# A minibinder against Brachyspira uracil-DNA glycosylase

The starting design is a small helical protein set against uracil-DNA glycosylase from Brachyspira. Every structure here is computed, and every outcome is a predicted change in binding that has not been measured.

Target sequence: MEIQNAEIKNEELKKLYQTITKCMKCEALCNSRKNVVFGRGDEKPDIVFVGEAPGADEDRLGFPFVGRAGKLLDKWIEKLNISNYYIMNALKCRPPENRDPLLEEKDNCRAFFTKQLEILNPKIICALGRHGFSNLVDFDLKTPFGKVRNNIHYYNNIPVIATYHPAYILRNQKEEIKVIEDLEFMIRELEKLK

Starting binder: NDFELTEEEYQEFFKNFEENMEDFLKFLSKLQKKTGSKRIKEVIEFYEKFKDKPNDVMEFMFSRFSEEELQKFVREYLKEKQ

Predicted structure:
Amino acid sequence: MEIQNAEIKNEELKKLYQTITKCMKCEALCNSRKNVVFGRGDEKPDIVFVGEAPGADEDRLGFPFVGRAGKLLDKWIEKLNISNYYIMNALKCRPPENRDPLLEEKDNCRAFFTKQLEILNPKIICALGRHGFSNLVDFDLKTPFGKVRNNIHYYNNIPVIATYHPAYILRNQKEEIKVIEDLEFMIRELEKLK
Amino acid sequence: NDFELTEEEYQEFFKNFEENMEDFLKFLSKLQKKTGSKRIKEVIEFYEKFKDKPNDVMEFMFSRFSEEELQKFVREYLKEKQ
């Protein structure tokens, strides 16, 4: 199913999306997914937000970050007057029944993720959570995530700012101020690049 | 199959996570022994190293488990505690 095809204006992005929707490399994911979840937002963004993988709502609706966590992200974007952004995950298909993605599935989808970022070519990337971050920067997933915040990291010479995933904040609201601080830091860094 | 755990009870558990953490991780350790779950083992190992940082333990758990999985674990834990 090609839910996003008519909405994509950039020809390279449209071709990539069409390639992903026809991809049969991951038999289990192809059999279980309802939709390929490609991305949403501006196609020449200043900022790309990167998460890990689609959840149930995203799989059903065909867009990233459209569930409860996604609505919280939208509220932060609105509150801080962030414009000219794109939202995507590293994985484009929801793994069946809460299982971890297989190494082969991660590897198969990696090329799509990197090509999508190459086409979008943002000025800055915002990594949402440890898994979103680990797809951009070499990071030991078994260490506290707090240490990677408040620093500039790099993906192919593009600055990366890390913050907590919205799903974590839904259950630990006292930490929301840290996300706001991280996003404000990102905005200041973005202004230096213009 | 309907579960007794309400959204309010689930939210309250994590609001008080620091107070519940040690007992909850003991429950998860028993579950790990029964299931052999690699992800549960990783959470227990993270807790053992960083138990003085409950927010980091919570963030790590949310990175390893889906919301549905966490609701199931919390429900079973709270049933045992009764």

The binder's helix 3 makes most of the contacts, running past the target's R130, H131, Y168 and N172. Helix 2 lies against the target's K142–P144 loop, while helices 1 and 4 meet its R171. Each round mutates the binder and compares the result with the baseline, the best design so far.

## Round 1: F50W/E59L

When F50W/E59L is applied, contact with the target should weaken sharply. Binder F50 rests on target P144, while binder E59 forms a salt bridge with R130 and lies against F145, Y164 and Y168. The variant cannot be placed reliably. Leucine cannot pair with arginine, and tryptophan may crowd the loop, so either could be responsible.

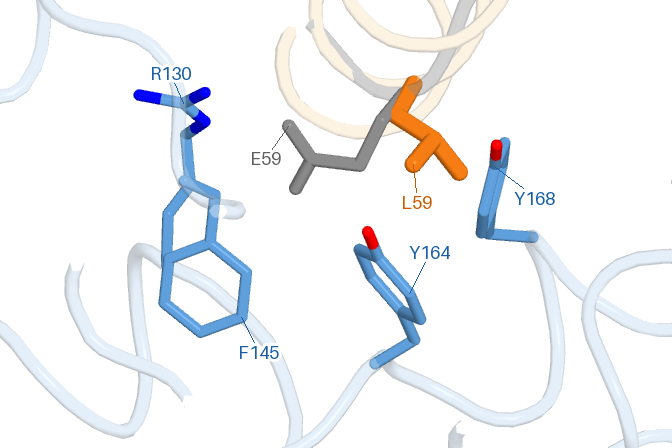
E59L overlaid on the baseline pose near R130, F145, Y164 and Y168, with the old side chain gray, the new one orange and target residues blue. The close-ups each come from a single predicted structure, whose polar contacts are dashed; some don't hold up in repeat predictions, and the text doesn't count them.

## Round 2: Y10F

The predicted binding outcome for Y10F, relative to the baseline, is a wash. Either ring at this helix 1 position lies against target R171, suggesting that the hydroxyl adds little. The baseline keeps Y10.

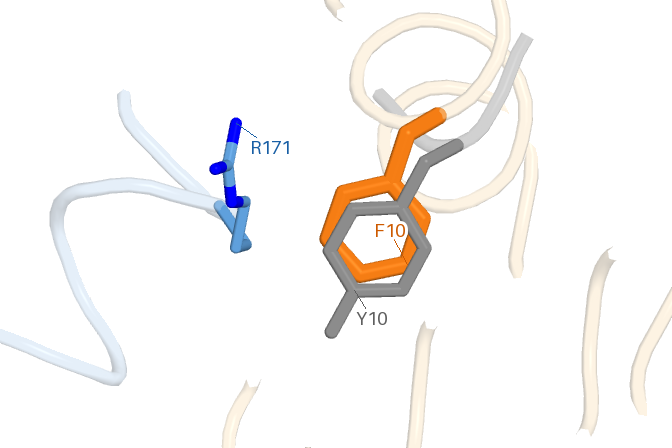
Y10F beside target R171.

## Round 3: F50L/M58H

If the binder takes on F50L/M58H, its engagement with the target will likely be severely impaired. L50 still meets target P144, and H58 in helix 3 keeps methionine's partners, Y168 and N172. Nearby, binder F46 loses T143 and binder F62 shifts from R171 to A167. These modest changes do not readily explain so large a loss.

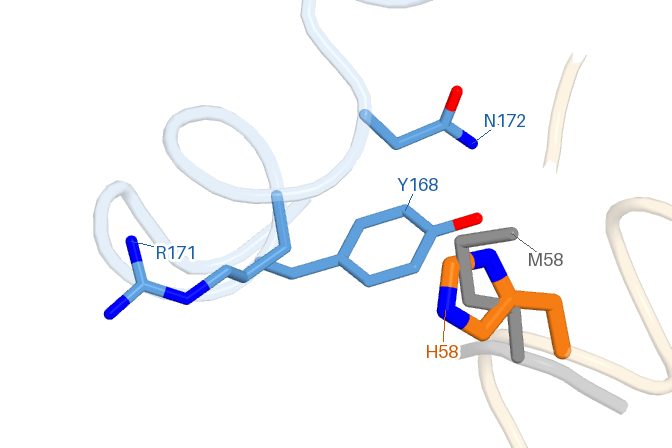
M58H among target Y168, R171 and N172.

## Round 4: E7F/R39S

Given E7F/R39S, the binder will likely bind the target worse. E7 in helix 1 forms salt bridges with target R68 and R171, whereas F7 merely leans on R68. R39 in helix 2 only grazes target D100, and serine makes no lasting contact. Binder N55 also releases N172 and E175. The lost charge pairing is a plausible cause, though the mutations are not tested separately.

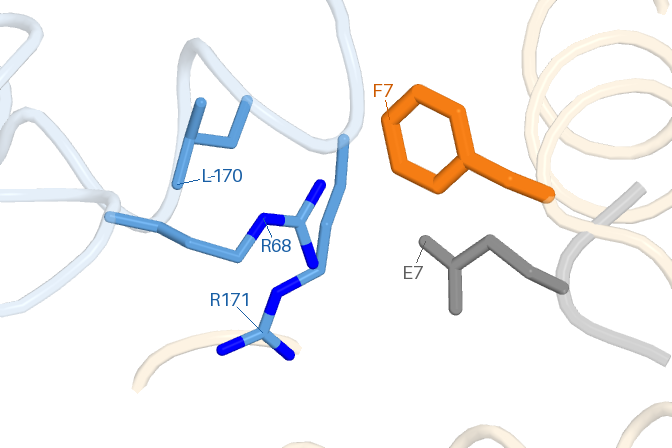
E7F near target R68, L170 and R171.

## Round 5: F46V/F50I

With F46V/F50I, the binder likely ranks far below the baseline. F46 spans target K142, T143 and P144, but valine reaches only K142. I50 retains P144. Binder E45 gains a salt bridge to K142, while E7 loses its bridge to R171 and N55 leaves N172 and E175. The smaller, branched side chains probably cover this loop less well than rings do.

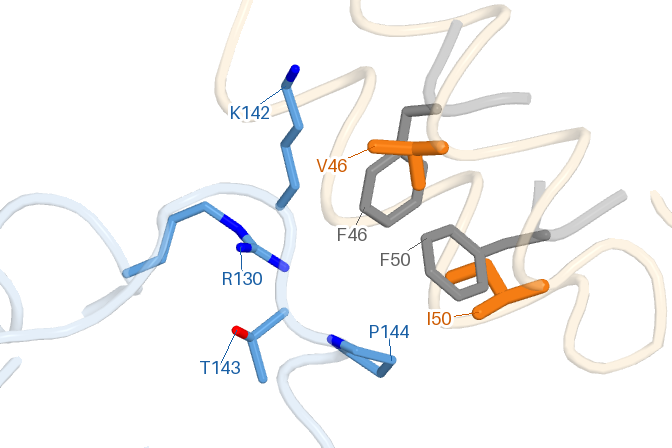
F46V and F50I with target R130, K142, T143 and P144.

## Round 6: F27T/F50Y

When F27T/F50Y is applied, binding should strengthen. Position 27 in helix 1 has no persistent target contact before or after. Y50 keeps target P144 and adds T143, perhaps because its hydroxyl extends the ring toward a polar neighbor. An indirect effect of T27 remains possible. Both mutations enter the baseline.

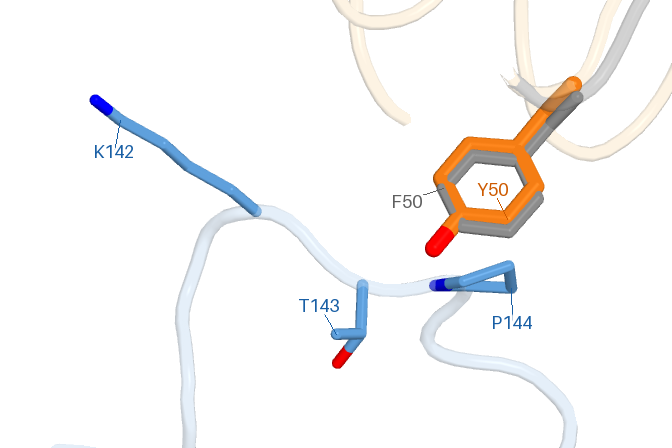
F50Y beside target K142, T143 and P144.

## Round 7: M58I

The expected outcome for M58I, against this new baseline, is a loss in binding. Methionine nestles against target Y168 and N172, which isoleucine only brushes. Binder D56 gains a hydrogen bond to the G146 backbone, but binder E7, Q11 and F14 all lose interactions with R171. Methionine's length and flexibility seem to matter, since another greasy side chain does not substitute.

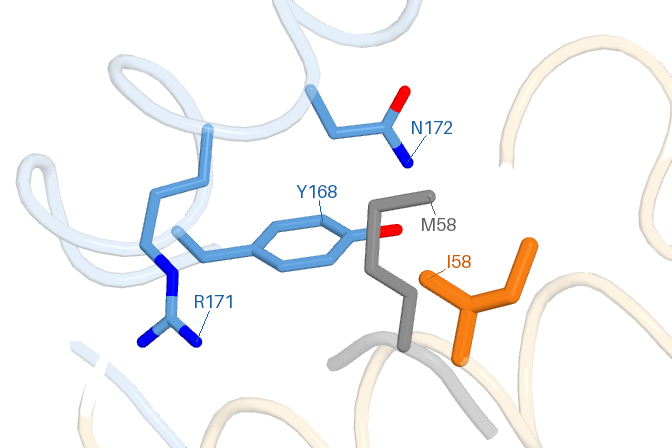
M58I near target Y168, R171 and N172.

## Round 8: E42D/N55L

If the binder takes on E42D/N55L, its engagement will likely be impaired. In helix 2, D42 forms a salt bridge with target K142, where glutamate simply packed. In helix 3, L55 keeps the backbone hydrogen bond to Y168 and the contact with E175, but lacks the amide that bonded to N172. That loss may outweigh the new bridge.

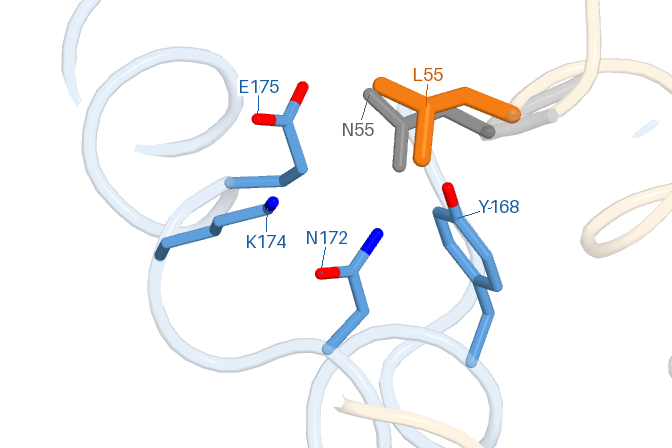
N55L with target Y168, N172, K174 and E175.

## Round 9: F46K/M58V

Given F46K/M58V, the binder is predicted to bind far worse. No dependable pose emerges, so only the old contacts can guide us. Lysine replaces the ring covering target K142–P144 and could repel K142. Valine is shorter still than the isoleucine of round 7 and may not reach Y168 and N172.

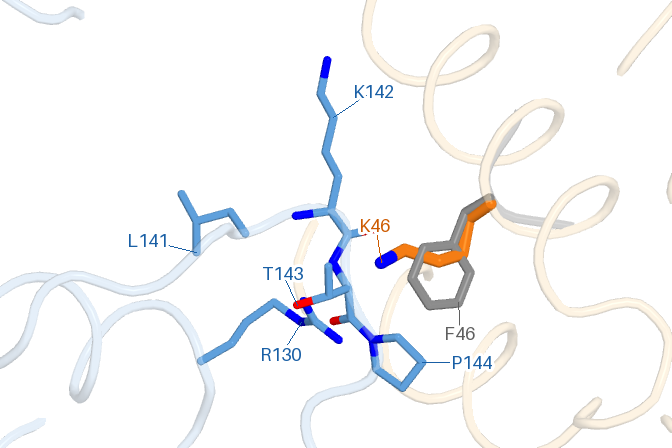
F46K overlaid on the baseline pose near target R130, L141, K142, T143 and P144.

## Round 10: E7A/E67A

With E7A/E67A, the binder likely falls well below the baseline. E7 pairs with target R68 and R171, and E67 in helix 4 also pairs with R171. A7 loses touch with the target, A67 only skims R171, and binder Q11 and F14 let go of that arginine too. The acids probably help hold this basic patch in place for their neighbors.

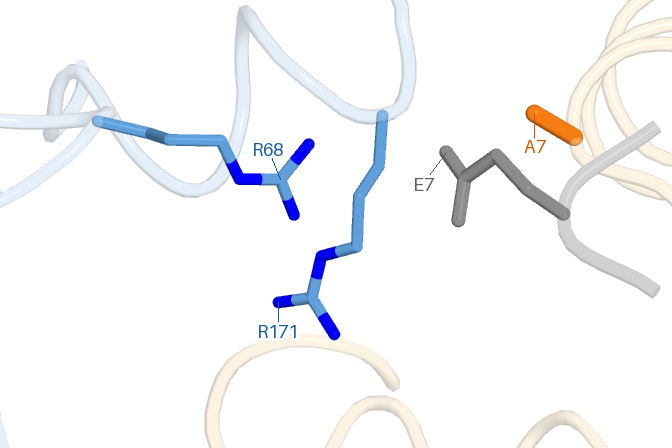
E7A near target R68 and R171.

## Round 11: F62I

When F62I is applied, contact with the target should strengthen. In the baseline, F62 in helix 3 lies against target Y168 and R171. Isoleucine keeps both and adds A167, although binder Q11 loses its hydrogen bond to R171. The compact, branched side chain seems to fit this helical surface more snugly than a ring. I62 is carried forward.

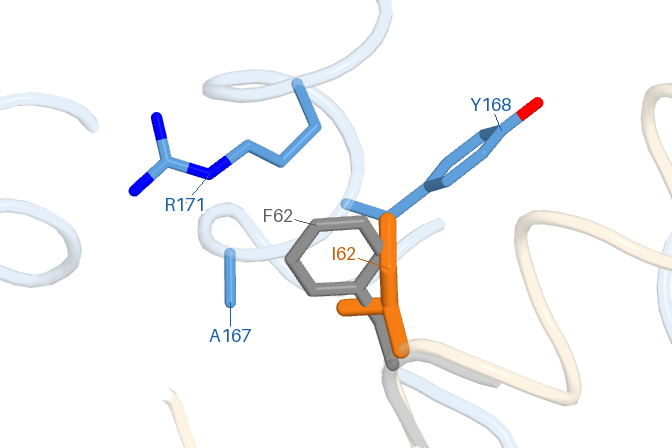
F62I against target A167, Y168 and R171.

## Round 12: S63P/E67K

The computed binding outcome for S63P/E67K is a large loss. S63 sits against target R130 and makes a backbone hydrogen bond with H131. Proline gives up both, only grazing H165 and Y168, and may distort helix 3. K67 trades the salt bridge with R171 for a position near the similarly charged R68. Binder E7 also loses its bridge to R171, and I62 leaves A167. Either mutation could do the damage.

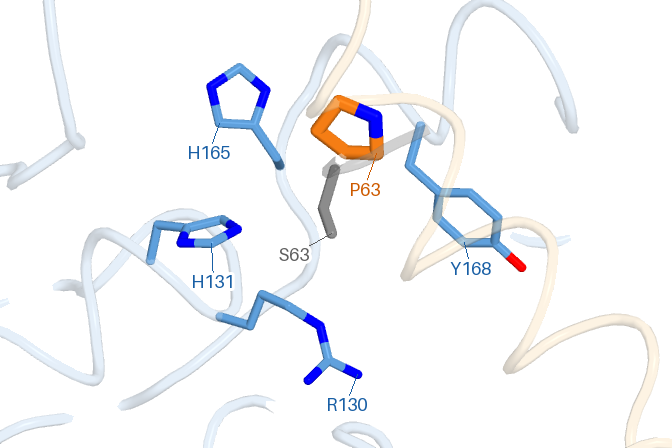
S63P near target R130, H131, H165 and Y168.

## Round 13: D56M/E59I

If the binder takes on D56M/E59I, its engagement will likely be greatly impaired. D56 in helix 3 rests on target P144, and E59 pairs with R130. Both acids become nonpolar, and the variant has no trustworthy pose. As in round 1, R130 loses its charged partner, which suggests that E59 matters without isolating it.

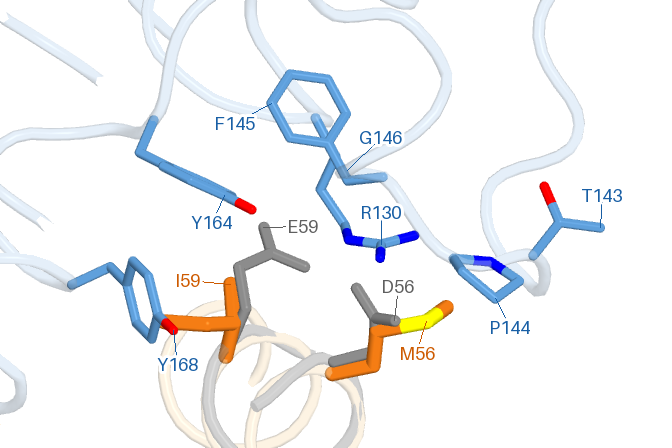
E59I and D56M overlaid on the baseline pose near target R130, T143–G146, Y164 and Y168.

## Round 14: D56K/E67D

Given D56K/E67D, the binder will likely bind much worse. Again its position on the target is unresolved. Lysine reverses the charge beside target P144, not far from K147, while aspartate keeps the charge of E67 but may be too short to reach R171. Neither explanation can be checked without a pose.

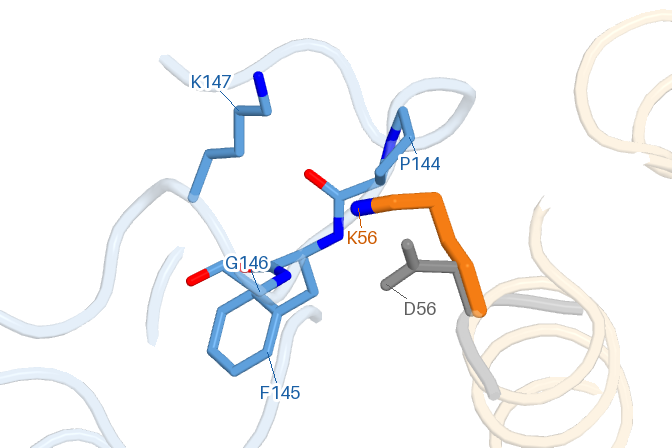
D56K overlaid on the baseline pose near target P144, F145, G146 and K147.

## Round 15: K15D/S63A

With K15D/S63A, the binder likely ranks above the baseline. K15 in helix 1 has no stable target contact, while D15 lightly touches R171. Binder Q11 now hydrogen bonds to both the side chain and backbone of that arginine. A63 preserves serine's contact with R130 and its backbone bond with H131. A friendlier charge near R171 and alanine's preference for helices could each contribute. Both mutations are kept.

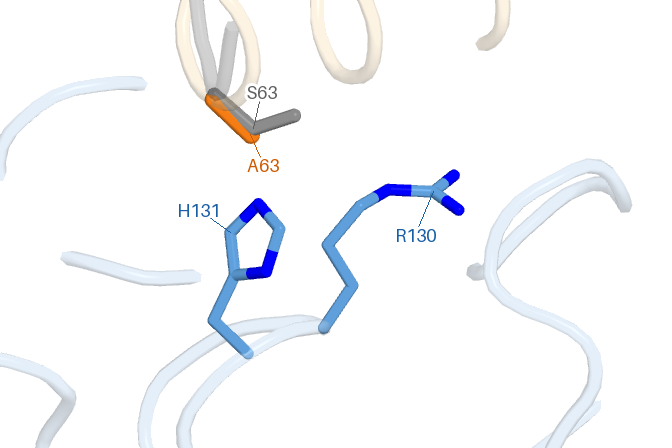
S63A beside target R130 and H131.

## The final design

The best design carries K15D/F27T/F50Y/F62I/S63A. It is predicted to bind far better than the start, and its interface is modelled with confidence.

Final binder: NDFELTEEEYQEFFDNFEENMEDFLKTLSKLQKKTGSKRIKEVIEFYEKYKDKPNDVMEFMIARFSEEELQKFVREYLKEKQ

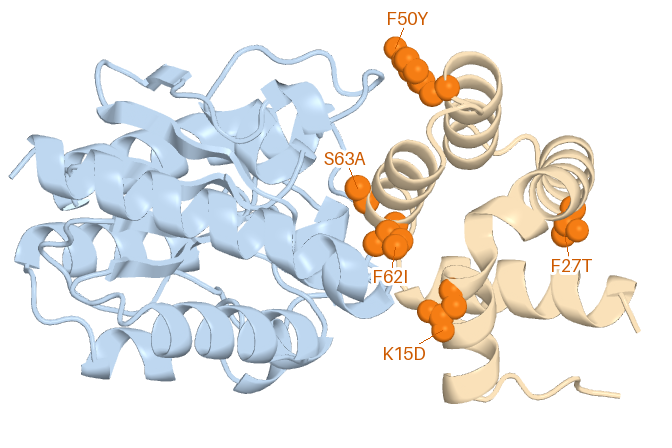
The final complex, with the target pale blue, the binder pale orange and side chains that differ from the start as orange spheres.

## What this target wants

The predictions favor acidic partners for the target's arginines: binder E7 for R68 and R171, E67 for R171, and E59 for R130. Around R171 they also favor keeping Q11's hydrogen bonds and the rings at positions 10 and 14, with tyrosine or phenylalanine equally suitable at 10.

Over the target's K142–P144 loop, the preferred binder residues are the aromatic F46 and Y50, alongside D56. Along helix 3, they are N55 to hydrogen bond with N172, a flexible M58 against Y168, a compact I62 by A167, and a small residue at 63 that keeps the backbone bond to H131.

The predictions argue against removing or reversing the interface acids, shrinking the helix 2 rings, branching at 58 and proline at 63. Most of these preferences come from paired mutations. Only those at positions 10, 58 and 62 rest on single changes.